Editing a minibinder against a cyclic nucleotide-binding protein

The target is a cyclic nucleotide-binding domain-containing protein from Rhodospirillales.

Target sequence: MAKPVMNRKIIPANSVIFHEGDVGNKAYLLKSGKVRITTTKEGEVVLLTTVMPNQLFGELALLDGSPRSATAIALEQCEVVIVRPEDIERQLDGVDEFMRYWVTYLTQRIKDLSKRVEQ

Starting binder: MNAENAEVMENIWLILAQRSESVLRLKRERLGGTRAFARFAVKAREAIRRSRRNAERYRRLREERERQ

In silico complex, binder last:
Amino acid sequence: MAKPVMNRKIIPANSVIFHEGDVGNKAYLLKSGKVRITTTKEGEVVLLTTVMPNQLFGELALLDGSPRSATAIALEQCEVVIVRPEDIERQLDGVDEFMRYWVTYLTQRIKDLSKRVEQ
Amino acid sequence: MNAENAEVMENIWLILAQRSESVLRLKRERLGGTRAFARFAVKAREAIRRSRRNAERYRRLREERERQ
Repeated sequence: MAKPVMNRKIIPANSVIFHEGDVGNKAYLLKSGKVRITTTKEGEVVLLTTVMPNQLFGELALLDGSPRSATAIALEQCEVVIVRPEDIERQLDGVDEFMRYWVTYLTQRIKDLSKRVEQ
Repeated sequence: MNAENAEVMENIWLILAQRSESVLRLKRERLGGTRAFARFAVKAREAIRRSRRNAERYRRLREERERQ
């Protein structure tokens, strides 16, 4: 039985969607508004990127359950679609062994690169 | 699959392709000209091709569902 609709949420301007270091497994698809992605280096807030509508963020937690590598803050009122692992699990279970290996490799590499960007 | 699920999957494969390209560029800068890099590059390019093909597949599905 298919689940027809993922949950939506309205996030007020200047709200934190998640903090760096939080444990979570959801990703978010931004439908309206803007989200700032930041990290902290030696007490300083560093901008990593700005998420625009129709872009996914928080995807590492979705892929392997890693703690949040950055803080996500709504710059204005946002509408997001909440994406849970079970919403995509069937699609990811069908990938062949080579792509399964590659995703695992790349996910670890991304975590390593994120640490260096945080320098 | 509805349009929103297709949009999520499209995004996932695009992110994977883009990050694979970044890793390939970084390794080329450090290890270009080596046999280890050549073997890595073959795998990376194949992963990029598959990821972009998957993203395109979901993009078409998303657009199809949005017309309904």

Every structure and binding outcome here is a computed prediction, not a measurement.

In the starting binder, Ile12 in the first helix touches target Ile88, and Phe40 in the second lies against target Trp102 and Tyr105. Could I12F+F40Y give a tighter hold?

Result: Yes, the predicted hold is tighter, and this mutant becomes the parent. Phe12 reaches target Leu63 and Leu92, while Tyr40 keeps its aromatic neighbours and hydrogen-bonds to Tyr105. Fuller hydrophobic packing may help, but the edits cannot be credited separately.

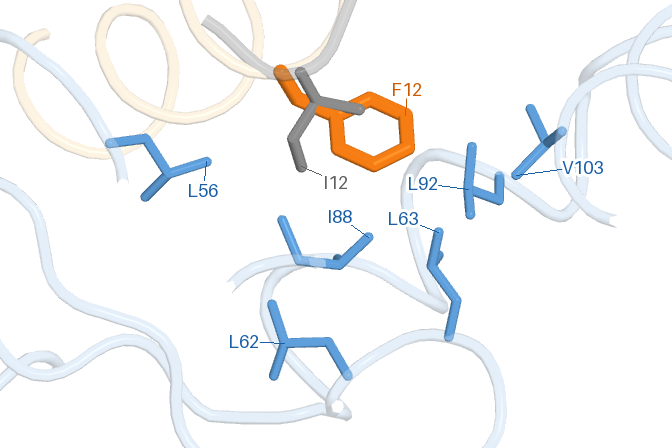
I12F near Leu63, Ile88 and Leu92, with the old side chain gray, the new one orange and target residues blue. Here and below, any dashes link polar atoms that lie close in one sampled model; the text follows the consensus of the predictions, so the two can differ.

Binder Val23, in the first helix, touches target Leu106 and Arg109. Does V23L improve on the parent?

Result: Yes, predicted binding improves, and V23L is carried forward. Leu23 meets target Tyr105 and Arg109; its extra reach probably suits the ring and arginine's hydrocarbon stem.

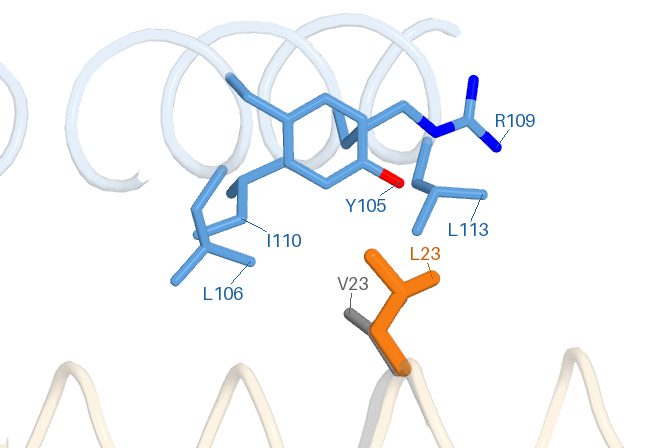
V23L beside target Tyr105, Leu106 and Arg109.

Binder Ser20 hydrogen-bonds to target Trp102, and binder Glu46 rests on target Phe98. Is S20V+E46V a gain, a loss or neutral?

Result: A large predicted loss. Both valines touch the same rings, but valine has no hydroxyl for the Trp102 bond, and binder Tyr40 and Tyr58 also lose hydrogen bonds. Either edit could be responsible.

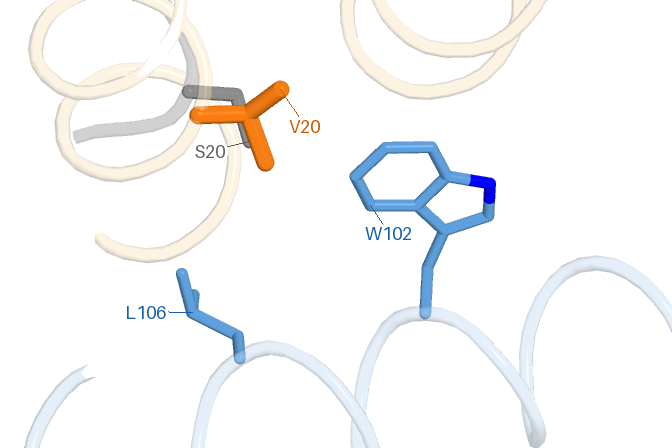
S20V beside target Trp102 and Leu106.

Binder Asn2, in the opening loop, hydrogen-bonds to the backbone of target Pro4, while binder Arg65 has no lasting partner. If we keep only improvements, does N2Q+R65Y qualify?

Result: It doesn't; predicted binding falls sharply. Neither new residue holds the target, and binder Met1 and Phe12 lose some packing. A loosened tip may contribute, but hardly explains so large a drop.

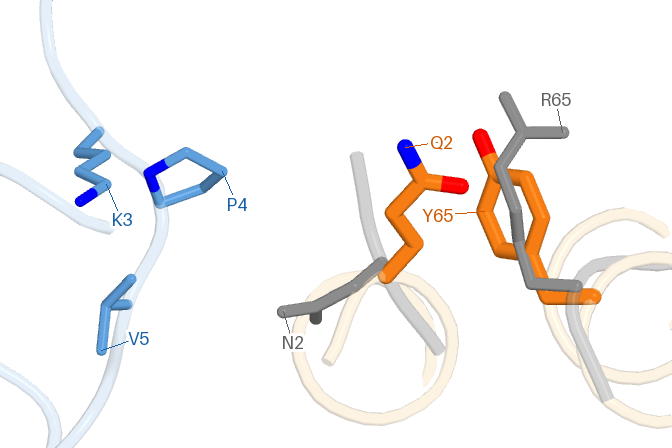
N2Q+R65Y, with target Lys3, Pro4 and Val5.

Binder Met9 lies against target Ile88 and Gln91, and binder Tyr58 hydrogen-bonds to that glutamine. Could M9L+Y58F tighten the grip?

Result: No, the predicted grip is far looser. The mutant has no reliable placement, so its contacts are unknown. Phenylalanine lacks the bonding hydroxyl and leucine is less pliable than methionine; either might matter.

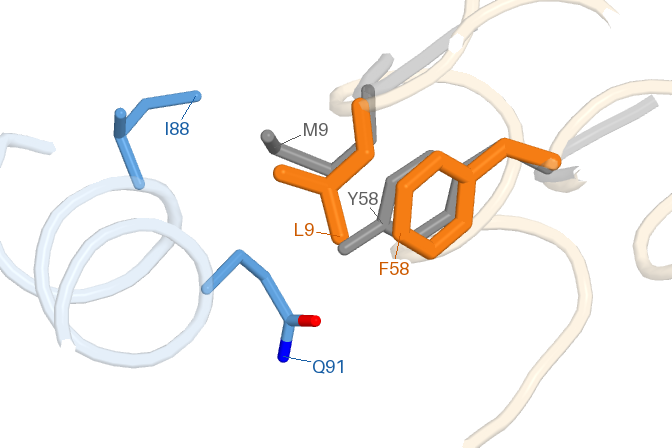
M9L+Y58F laid onto the parent's pose, near target Ile88 and Gln91.

Binder Lys27 sits near the like charge of target Arg109, and binder Ala44 touches target Trp102. Does K27V+A44I bind better than the parent?

Result: No, predicted binding declines steeply. Val27 removes the repulsion but finds no partner. Ile44 still touches Trp102, while binder Tyr40 loses that contact, suggesting that the larger side chain crowds the site.

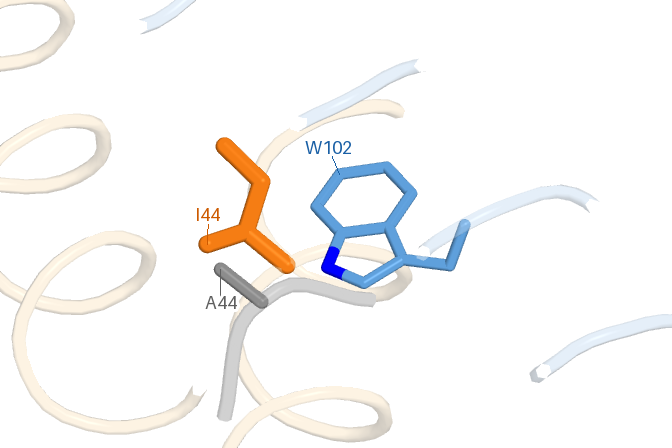
A44I against target Trp102.

Binder Met9 contacts target Ile88 and Gln91, and binder Leu23 contacts target Tyr105 and Arg109. How would you label M9R+L23Y: gain, loss or neutral?

Result: A large predicted loss, with no dependable binding arrangement. A charge beside Ile88 or a rigid ring at position 23 could be the cause.

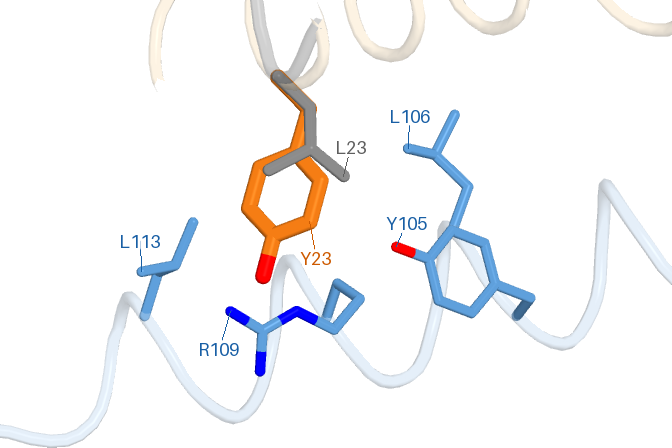
L23Y laid onto the parent's pose, near target Tyr105, Leu106 and Arg109.

Binder Phe12 nestles against target Leu63 and Leu92. Binder Arg50 forms a salt bridge with target Asp96 and lies along Phe98 and Met99. Does F12Q+R50A qualify as an improvement?

Result: It doesn't; predicted binding drops greatly, and the model cannot place the binder with confidence. Glutamine probably suits the oily patch poorly, and alanine cannot replace arginine's charge or reach.

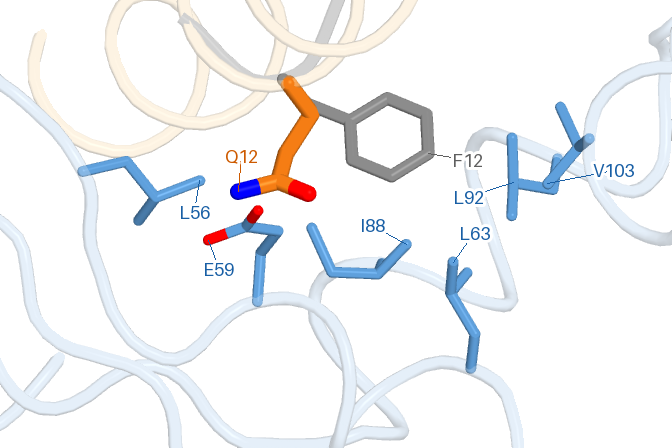
F12Q laid onto the parent's pose, near target Leu63, Ile88 and Leu92.

Binder Glu4 pairs with target Arg8, and binder Leu23 rests on target Tyr105 and Arg109. Could E4A+L23E strengthen the hold?

Result: No, the modelled hold is much weaker, and no trustworthy pose emerges. Glutamate might seem a partner for Arg109, but it sacrifices a hydrophobic side chain, while alanine gives up a salt bridge. Their effects remain entangled.

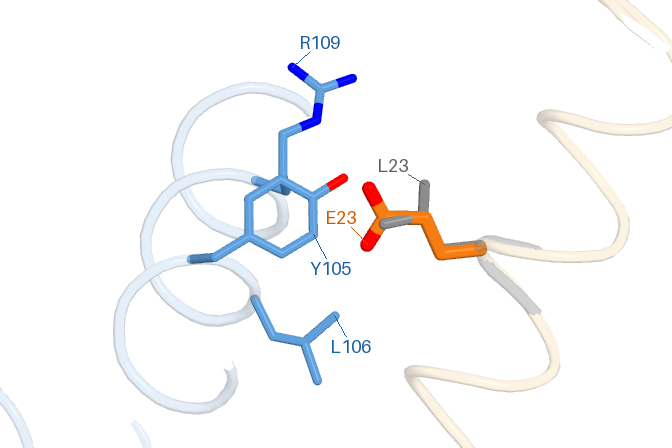
L23E laid onto the parent's pose, near target Tyr105, Leu106 and Arg109.

Binder Glu7 touches Leu29 and forms a salt bridge with Lys31, both on target strands. Does E7I improve binding?

Result: No, predicted binding is on a par, and the parent stays. Ile7 touches target Leu29 and Asn54, so packing may compensate for the missing bridge.

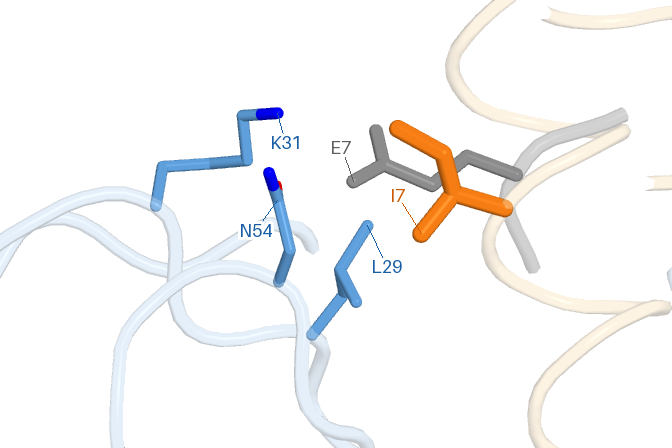
E7I beside target Leu29, Lys31 and Asn54.

Binder Glu46, in the second helix, leans on target Phe98. Is E46D a gain, a loss or neutral?

Result: A predicted loss. Aspartate keeps the charge but only grazes the ring, suggesting that side-chain length matters here.

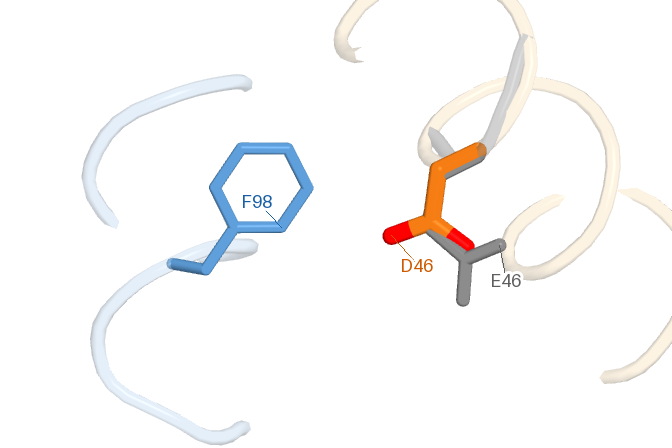
E46D beside target Phe98.

Binder Leu23 meets target Tyr105 and Arg109, and binder Lys43 lies along target Phe98. Does L23W+K43V earn a place as parent?

Result: It doesn't; predicted binding goes down. Trp23 adds contact with target Leu106 and Val43 with target Trp102, but binder Tyr40 loses its hydrogen bond. Added contact need not mean a better fit, and the cause is unclear.

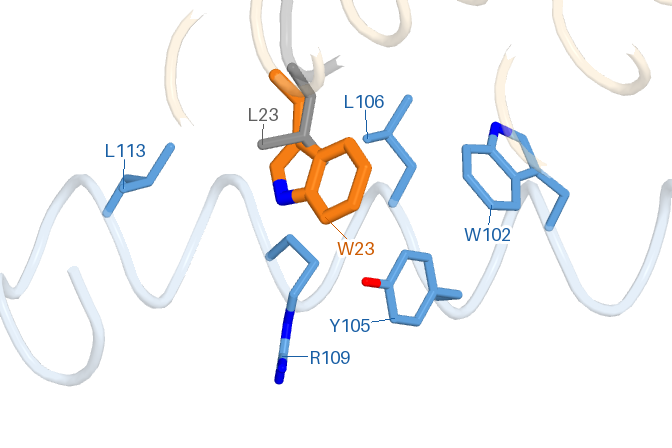
L23W among target Tyr105, Leu106 and Arg109.

Binder Arg19, in the first helix, forms a salt bridge with target Glu59 and touches Ile110. Could R19E give a firmer hold?

Result: No, the predicted hold is looser. Glu19 touches target Leu106 and Ile110, but a negative charge probably sits badly near Glu59 and these hydrophobic residues.

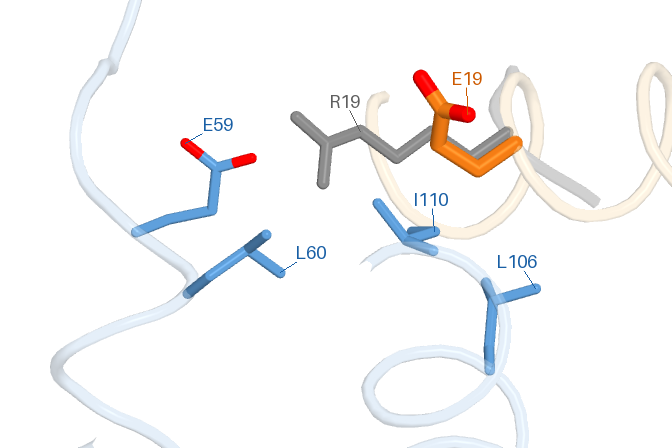
R19E near target Glu59, Leu106 and Ile110.

The parent still has Arg19, paired with target Glu59 and touching Ile110. Does R19L bind better?

Result: Yes, predicted binding improves greatly, and this mutant becomes the parent. The binder shifts, and Leu19 settles against target Leu56, Glu59 and Leu63. Binder Glu7 takes over from Glu4 in pairing with target Arg8, and binder Asn11 hydrogen-bonds to target Lys31. Hydrophobic packing in the new position apparently outweighs the old salt bridge.

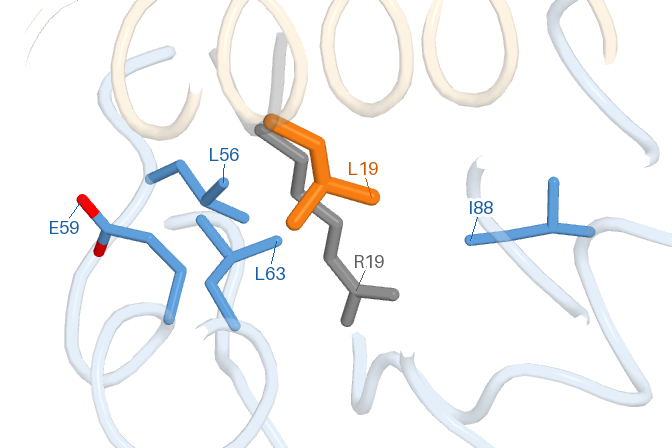
R19L near target Leu56, Glu59 and Leu63, with the old binder laid onto the new pose.

Binder Leu26 now touches target Leu63 and Asp64. Would you call L26I a gain, a loss or neutral?

Result: Neutral in the prediction, so Leu26 stays. Ile26 touches target Leu60 and Leu63, probably a fair exchange between similar hydrophobic side chains.

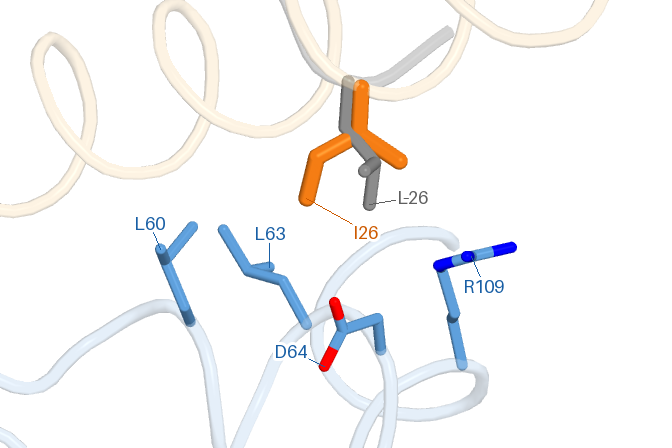
L26I near target Leu60, Leu63 and Asp64.

Binder Gln18 hydrogen-bonds to the backbone of target Asn54 and Leu56, and binder Ser20 to target Trp102. Does Q18L+S20A make the cut?

Result: It doesn't; predicted binding falls. Leu18 still lies against target Gln55 and Leu56, while Ala20 merely brushes Trp102 and Leu106. Neither side chain can hydrogen-bond, which plausibly explains the decline.

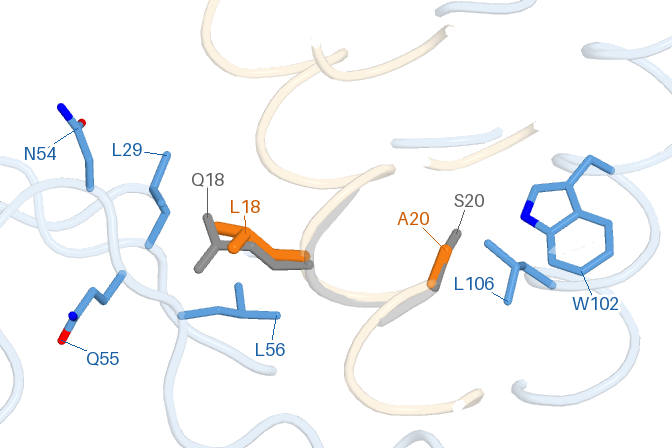
Q18L+S20A near target Asn54, Gln55, Leu56 and Trp102.

Binder Tyr40 rests against target Trp102 and Tyr105. Could Y40F tighten the hold?

Result: No, the predicted hold stays similar, and tyrosine is kept. Phe40 touches the same rings. The hydroxyl makes no bond to the target in this parent, so the ring appears to be what counts.

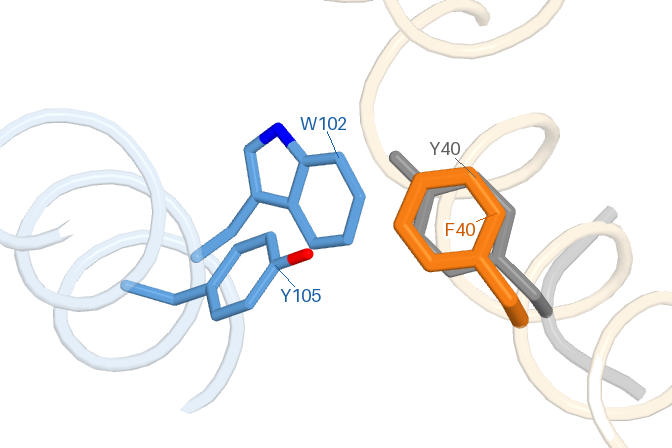
Y40F against target Trp102 and Tyr105.

Binder Glu7 forms a salt bridge with target Arg8, and binder Leu14 touches target Asn54. Does E7V+L14Y improve on the parent?

Result: No, predicted binding declines. Val7 scarcely reaches Arg8, while Tyr14 adds contact with target Leu29. Losing the bridge may matter, but E7I was tolerated in the earlier pose, so the bulkier tyrosine is also a suspect.

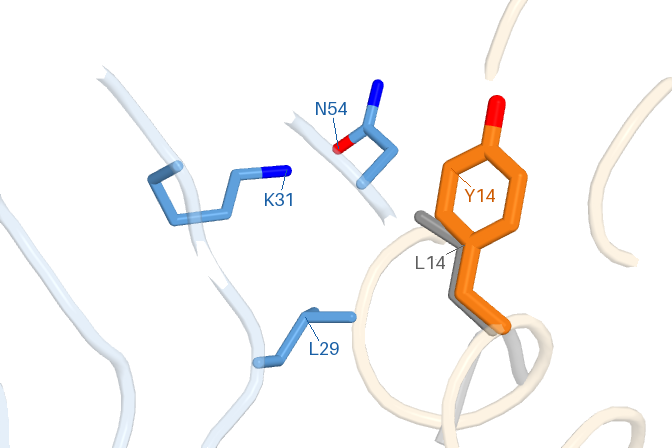
L14Y near target Leu29, Lys31 and Asn54.

The best design carries I12F+R19L+V23L+F40Y. It is predicted to bind far better than the start, with a confidently modelled interface.

Final binder: MNAENAEVMENFWLILAQLSESLLRLKRERLGGTRAFARYAVKAREAIRRSRRNAERYRRLREERERQ

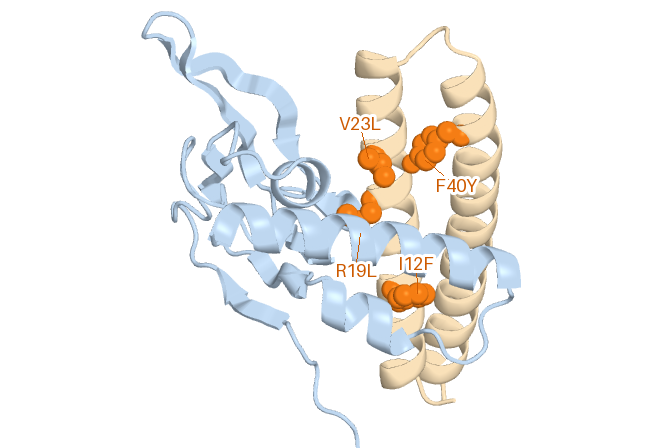
The final complex, with the target pale blue, the binder pale orange and side chains changed from the start as orange spheres.

What does this target want? The predictions favor hydrophobic side chains along the binder's first helix. The clearest cases are leucine at 19, against target Leu56 and Leu63, and leucine at 23, against Leu63, Tyr105 and Arg109. Position 26 accepts leucine or isoleucine. Phe12, now against target Ile88 and Gln91, belongs here too, though it was never tested alone.

The second helix covers target Phe98, Trp102 and Tyr105. Here the predictions favor either phenylalanine or tyrosine at 40, glutamate over aspartate at 46, and probably a small residue at 44.

Evidence for the polar contacts comes from paired edits, but it favors keeping binder Gln18 on the target backbone, Ser20 on Trp102 and Arg50 on Asp96. It also counsels against replacing Met9, or putting a large ring or an acid at 23. At 19, the predictions disfavor either charge, even one that makes a salt bridge.